The binder covers a patch of strands and adjoining loops on Gar1, a protein of the H/ACA RNA-protein complex. Aromatic side chains there offer a hydrophobic surface to rest against, while nearby asparagines and a threonine offer hydrogen bonds.

Gar1 sequence: MICLGKVSHLNTQNLAIVLAKEKVNKNTKIFDSEMKLVGRVVNIFGPVKQPYLAISANKGFRITRLVGREVYRK

Starting minibinder, 93 residues: NEEVEVNGFIMSKDERKLMARYAKKLLKINKKGGAKEAKKLKKLIKKIKKKLKKMPKVSMTAWNILDTLEYLIDKGDFDLLEEMLEVMVKANQ

A model of the two together, with the target as the first chain:
């Protein structure tokens, strides 16, 4: 799995925001450090080579648990 | 007024015009001294949010950008703020 970066904060729509080190596609599945599927990329914005990602958590997952933690893709 | 991807942004033409116009104003303020002008920057961002709320349809992208600008100001990341604002201007070309 590839580390995308740490979740910096939640936005006003309760999405986890990550400044990624690489280009990532919309709908990319997002995993935590325990390799559990926790959500997906729903929005991408900012510089093309280092985009910000907005991540929506899976139903029943507490998105606040991700703040300050690294997230991953396959 | 269809949403399209321009320079990594998926926003409507009207949203891109509004965001770019205010991005130019925000850049001018940020160049004077980001930390000294933080309150003015945040005040202007809140004004942009009010204008977006009056639009018939507001993209997720526009909201995420504005929330992130406020976050960067609060953290004092004024170089990252400048980079985002420059992308907002370019998105309207």
């Amino acid at each position: 799995m590839i580390c995308l970066g740490k979740v910096s904060h939640l936005n006003t729509q309760n999405l986890a925001i990550v400044l990624a080190k690489e280009k990532v596609n919309k709908n990319t599945k997002i995993f935590d450090s325990e390799m559990k599927l926790v959500g997906r990329v729903v929005n991408i914005f900012g510089p093309v080579k280092q985009p910000y990602l907005a991540i929506s958590a899976n139903k029943g997952f507490r998105i606040t648990r991700l703040v300050g933690r690294e997230v991953y893709r396959k | 007024n269809e949403e399209v991807e321009v320079n990594g942004f998926i926003m409507s033409k009207d949203e891109r015009k509004l965001m770019a116009r205010y991005a130019k104003k925000l850049l001018k303020i940020n160049k004077k001294g980001g930390a000294k002008e933080a309150k003015k920057l945040k005040k202007l961002i809140k004004k942009i949010k009010k204008k977006l709320k009056k639009m018939p349809k507001v993209s997720m992208t526009a909201w995420n950008i504005l929330d992130t600008l406020e976050y960067l100001i609060d953290k004092g990341d004024f170089d990252l703020l400048e980079e985002m604002l420059e992308v907002m201007v370019k998105a309207n070309q």

The binder's third and fourth helices cover Gar1's Phe45 and Tyr52 and reach its Gly46 and Pro47. The third helix also hydrogen-bonds to target Asn11, Thr12 and Asn43. All structures and binding effects described here are computed rather than measured. Each mutant edits the current lead, meaning the best binder so far.

## Position 87

Changing Val87 to Gln is predicted to weaken binding. On the fourth helix, valine rests against target Gly46 and Pro47, whereas glutamine meets only Pro47. A long polar side chain may be a poor match for this nonpolar spot. The starting design stays the current lead.

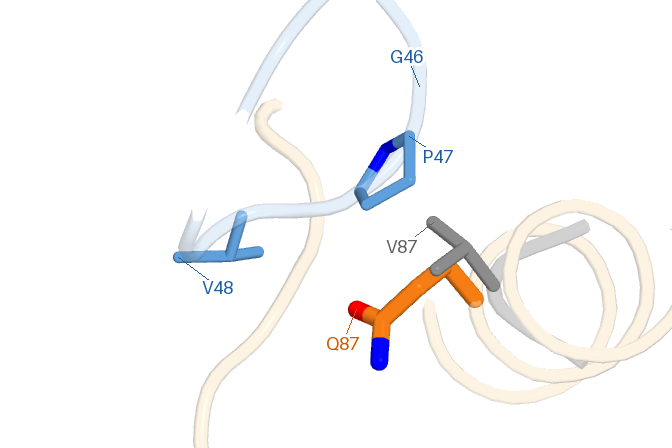
Val87 to Gln, with the old side chain gray, the new one orange, and target Gly46, Pro47 and Val48 blue. The close-ups each come from a single predicted structure, whose polar contacts are dashed; the description keeps to bonds found in a majority of the models.

## Positions 64 and 67

Between the current lead and a mutant with Asn64 to Met and Asp67 to Ser, the lead is by far the better predicted binder. On the third helix, Asn64 hydrogen-bonds to target Asn11 and Asn43, and Asp67 to target Thr12. The mutant cannot be placed reliably on Gar1. Methionine lacks the amide and serine has less reach, so lost hydrogen bonds are a plausible cause.

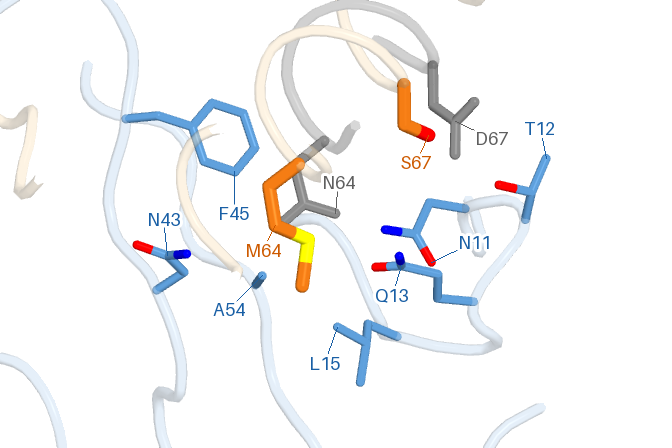
Asn64 to Met and Asp67 to Ser, near target Asn11, Thr12, Asn43 and Phe45.

## Positions 63 and 80

With Trp63 to Ser and Leu80 to Met, predicted binding is about the same. Tryptophan and serine both merely graze target Gln13 from the third helix. On the fourth, methionine takes over leucine's hydrophobic contact with target Leu19. Neither edit is kept.

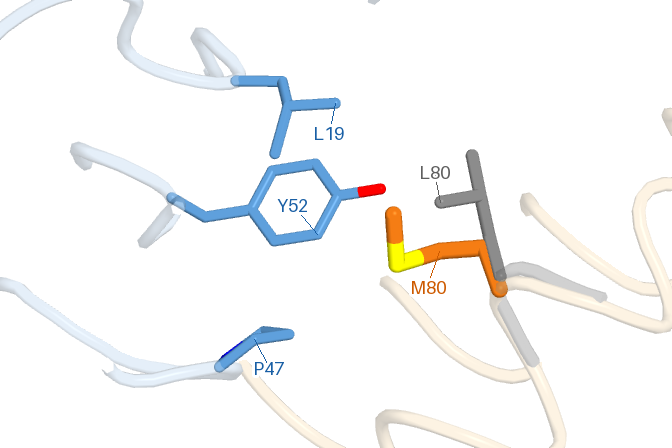
Leu80 to Met, beside target Leu19, Pro47 and Tyr52.

## Positions 63 and 64

The computed effect of Trp63 to Asn with Asn64 to Tyr is much weaker binding. No dependable bound arrangement emerges, and the pair is dropped. Trp63 only brushes target Gln13, so suspicion falls on position 64, where a bulky ring replaces the amide bridging target Asn11 and Asn43.

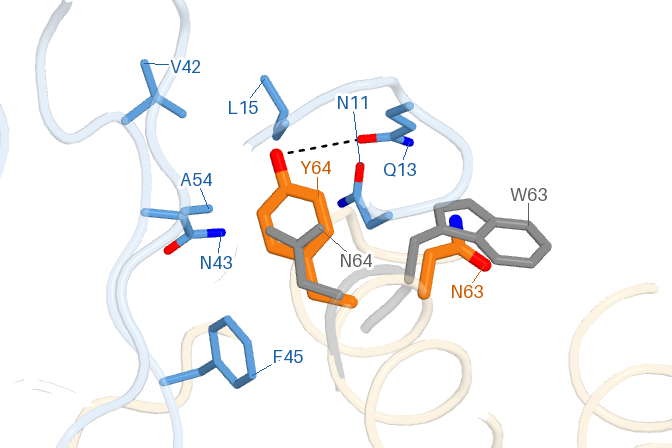
Trp63 to Asn and Asn64 to Tyr, with target Asn11, Gln13, Asn43 and Phe45.

## Positions 61 and 72

Against a mutant carrying Thr61 to Ser and Leu72 to Met, both on the third helix, the current lead is predicted to bind better, and it stays. Serine keeps the hydrogen bond to target Asn43, and methionine presses against target Tyr52, which leucine hardly reached. Elsewhere, binder Tyr71 loses target Ser8 and binder Val87 loses target Gly46, which may outweigh that gain.

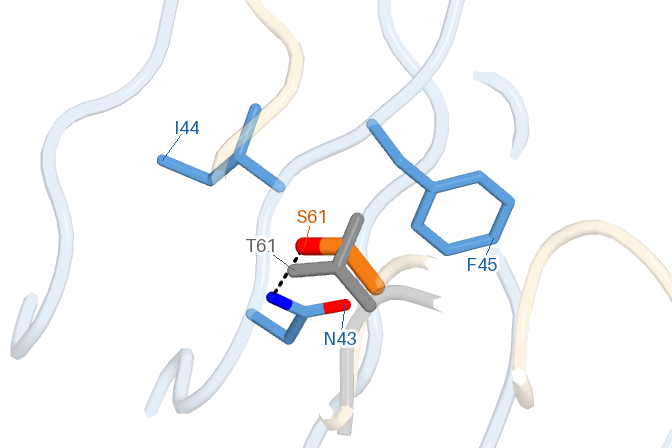
Thr61 to Ser, beside target Asn43, Ile44 and Phe45.

## Positions 67 and 71

With Asp67 to Leu and Tyr71 to Arg, expected binding falls sharply. In the lead, Asp67 hydrogen-bonds to both backbone and side chain of target Thr12, and Tyr71, a helical turn along, lies against target Ser8 and His9. The mutant has no trustworthy placement and is set aside. Leucine cannot make those bonds and arginine replaces a ring with a flexible charged chain, so either could be responsible.

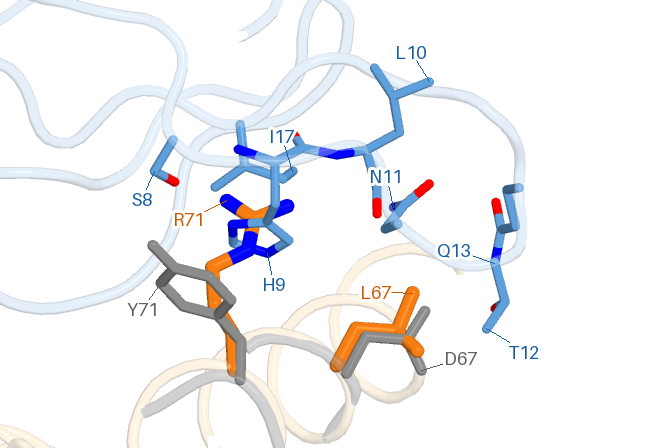
Asp67 to Leu and Tyr71 to Arg, overlaid on the earlier design's pose near target Ser8, His9, Asn11 and Thr12.

## Position 77

Changing Asp77 to Glu strengthens predicted binding. This loop residue keeps its charge and grows by one carbon, but neither version holds a contact with Gar1, so the contacts do not explain the gain. The mutant becomes the current lead.

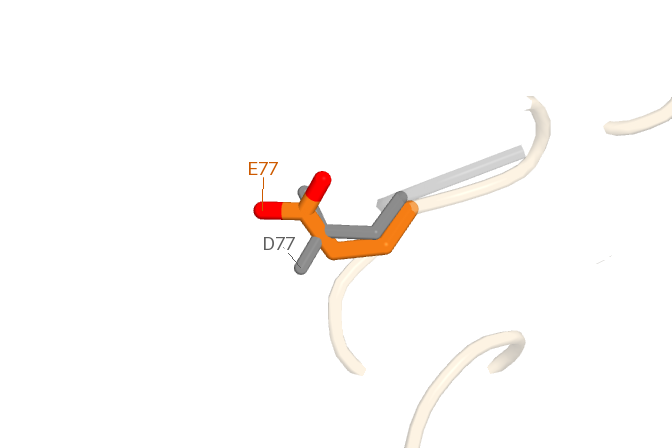
Asp77 to Glu, with no target residue near enough to draw.

## Positions 7 and 84

Of the current lead and a mutant with Asn7 to Glu and Met84 to Phe, the lead is the far stronger modelled binder and is retained. Loop position 7 trades a glancing contact with target Ile44 for similar ones with Gly46 and Val48. On the fourth helix, phenylalanine keeps methionine's contacts with target Phe45, Gly46 and Tyr52 and adds Pro47. However, binder Leu80 loses target Leu19, and binder Val87 loses target Gly46. The effects of the larger ring and the new charge cannot be separated here.

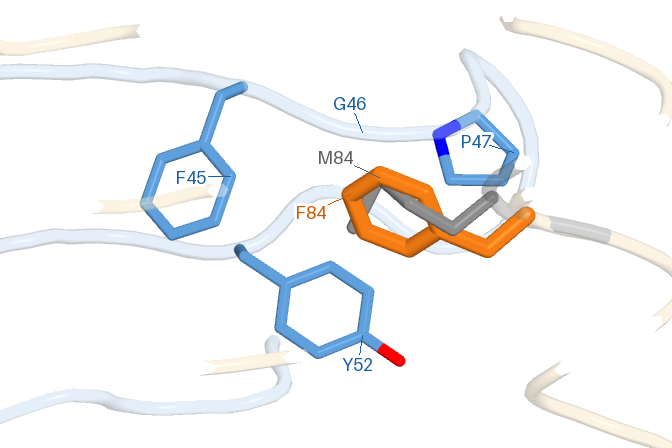
Met84 to Phe, against target Phe45, Gly46, Pro47 and Tyr52.

## Positions 55 and 73

With Met55 to Phe in a loop and Ile73 to Val in the third helix, predicted binding improves. Neither position steadily touches Gar1 before or after, but the binder shifts. Its Glu3 gains a salt bridge to target Lys26 and hydrogen bonds to target Asn43 and the Ile44 backbone, while its fourth helix loses some contact with target Gly46 and Pro47. The benefit appears indirect, and both edits carry forward.

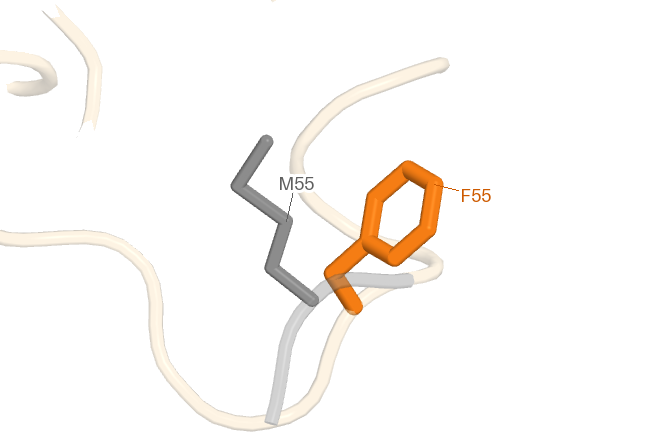
Met55 to Phe, with no target residue within drawing range.

## Positions 30 and 87

Together, Asn30 to Val and Val87 to Gly are predicted to strengthen binding. Position 30, on the first helix, has no lasting target contact in either form. Glycine gives up valine's contact with target Pro47, while binder Glu83 regains its own. A side chain at 87 thus seems dispensable in this design, though neither edit can be credited alone. Both join the current lead.

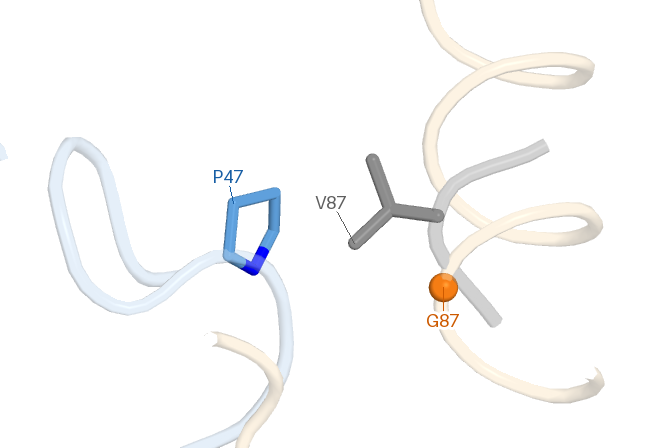
Val87 to Gly, beside target Pro47.

## Positions 10 and 65

Compared with a mutant bearing Ile10 to Ser and Ile65 to Phe, the current lead is expected to bind far better, and it stays. Its Ile10, on the second strand, nestles among target Lys23, Ile44, Phe45 and Val48 and shares a backbone hydrogen bond with target Gly46. Small, polar serine holds none of these. On the third helix, phenylalanine only skims target Phe45, where isoleucine sat firmly. The binder shifts, making new contacts with target Gly46 and Val48 but losing the salt bridge to Lys26.

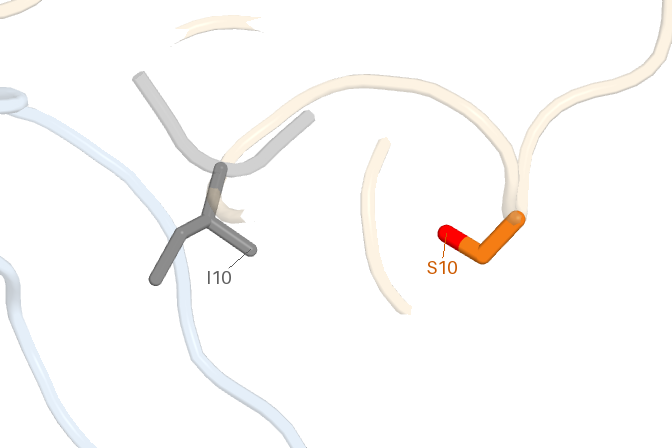
Ile10 to Ser, with the old binder overlaid on the new pose and no target residue near enough to draw.

## Positions 55 and 84

With Phe55 to Lys and Met84 to Phe, computed binding is essentially preserved. Loop position 55 still has no stable target contact. Phe84 adds target Gly46 to methionine's Phe45 and Tyr52, while binder Leu80 and Glu83 lose target Leu19 and Pro47, respectively. The ring can evidently be tolerated in this setting, but the lead is unchanged.

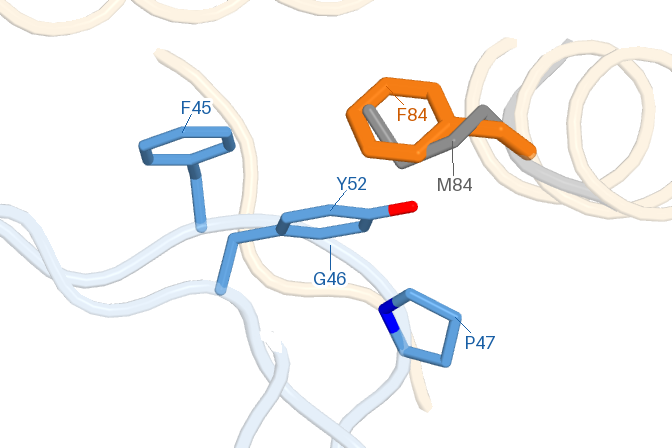
Met84 to Phe, with target Phe45, Gly46, Pro47 and Tyr52.

## Position 60

Changing Met60 to Lys leaves predicted binding about where it was. Methionine leans on target Asn43 from the third helix and lysine scarcely reaches it, suggesting that this contact contributes little. The edit is not kept.

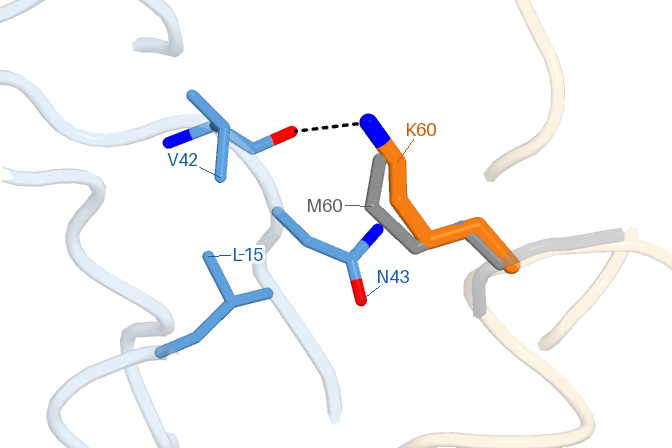
Met60 to Lys, near target Leu15, Val42 and Asn43.

## Position 10

Between the current lead and the Ile10 to Val mutant, the lead remains much the better predicted binder. Valine is just one carbon smaller, yet it keeps neither isoleucine's contacts with target Lys23, Ile44, Phe45 and Val48 nor the backbone bond to Gly46. The binder shifts, and its Glu3 loses target Lys26 and Asn43. Hydrophobicity alone seems insufficient: isoleucine's full shape may be what seats this strand.

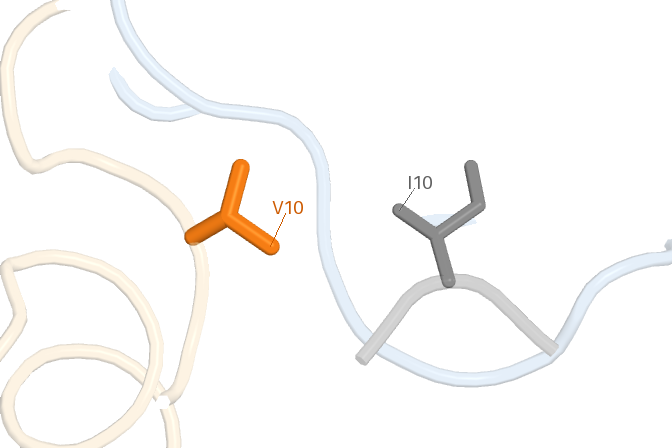
Ile10 to Val, with the old binder placed on the new pose and no target residue close enough to show.

## Position 67

With Asp67 to Phe, modelled binding is greatly diminished, and no reliable complex emerges. The ring cannot replace aspartate's hydrogen bonds to target Thr12 and may crowd that loop. This single edit, which is discarded, supports the idea that losing Asp67 also hurt the serine and leucine mutants.

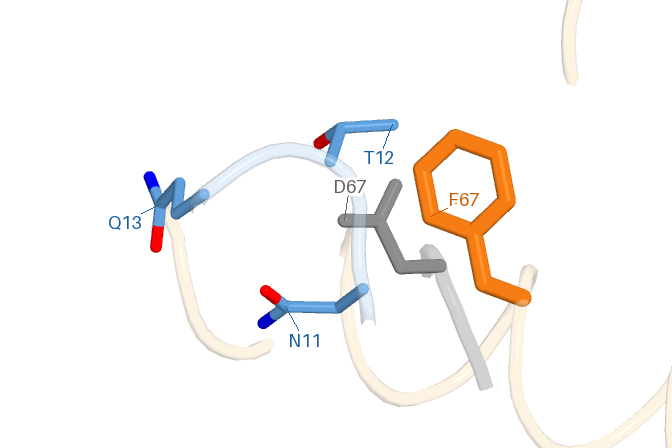
Asp67 to Phe, beside target Asn11, Thr12 and Gln13.

## Position 64

Changing Asn64 to Asp is predicted to weaken binding severely. Aspartate still hydrogen-bonds to target Asn11 and Asn43 and touches Phe45, so its own contacts do not explain the drop. Binder Glu3, however, loses its bond to target Asn43. Replacing a neutral hydrogen-bond donor with a negative charge may upset this shared network. Asparagine stays.

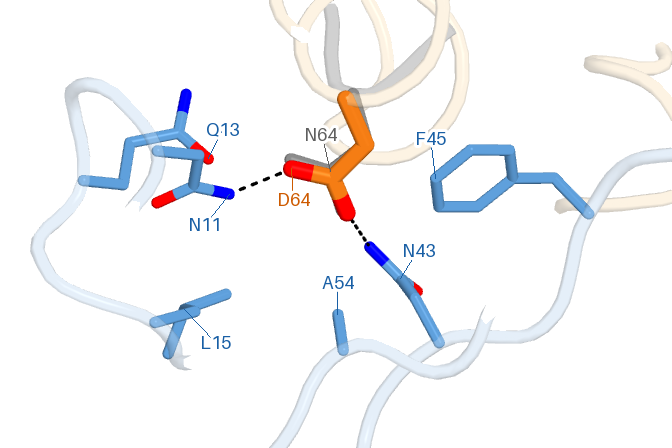
Asn64 to Asp, among target Asn11, Asn43 and Phe45.

## Positions 3 and 61

Of the current lead and a mutant with Glu3 to Ile and Thr61 to Ser, the lead is predicted to bind far better. On the first strand, isoleucine gives up glutamate's polar links to target Lys26, Asn43 and Ile44 and touches Gly46 instead. The binder shifts: its Glu2 and Val4 pair with the target backbone, while its Gly8 loses a backbone bond to target Val48. Ser61 still bonds to target Asn43, but it also appeared in an earlier mutant with weaker predicted binding, so it may share the blame. Neither edit is kept.

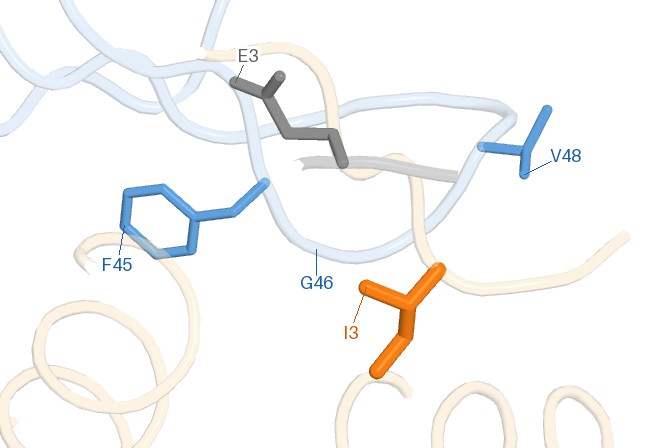
Glu3 to Ile, with the old binder overlaid on the new pose near target Phe45, Gly46 and Val48.

## What Gar1 wants from a binder

The best design carries Asn30 to Val, Met55 to Phe, Ile73 to Val, Asp77 to Glu and Val87 to Gly. It is predicted to bind far better than the start, with a confidently modelled interface.

Final sequence: NEEVEVNGFIMSKDERKLMARYAKKLLKIVKKGGAKEAKKLKKLIKKIKKKLKKFPKVSMTAWNILDTLEYLVDKGEFDLLEEMLEGMVKANQ

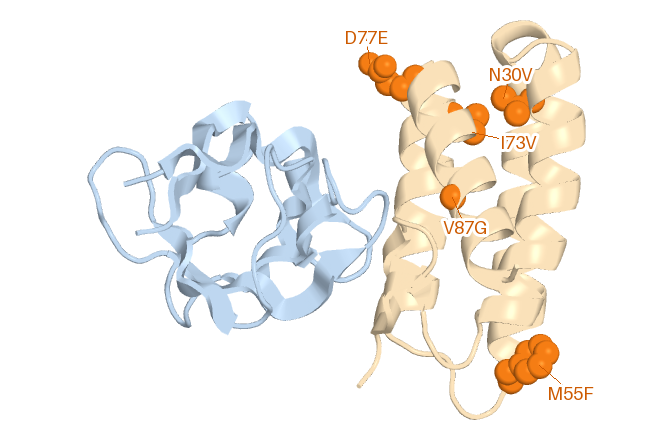
The final complex, with Gar1 pale blue, the binder pale orange and side chains that differ from the start as orange spheres.

None of the retained edits steadily touches Gar1, so the predictions favor tuning the surrounding scaffold while preserving the residues that carry the interface. On the binder's third helix, that means a neutral amide at 64 between target Asn11 and Asn43, and aspartate at 67 for target Thr12. On its strands, it means isoleucine at 10, backbone pairing with target Gly46 and Val48, and probably glutamate at 3 facing target Lys26.

Binder Ile65, Thr68 and Met84 cover the aromatic patch of target Phe45 and Tyr52. Binder Thr61 and Tyr71 also look worth keeping, though they were changed only in pairs. Positions 60, 63 and 80 appear more forgiving, and 87 can do without a side chain. Above all, the predictions favor avoiding a smaller residue at 10, a negative charge or extra bulk at 64, and a hydrophobic side chain at 67.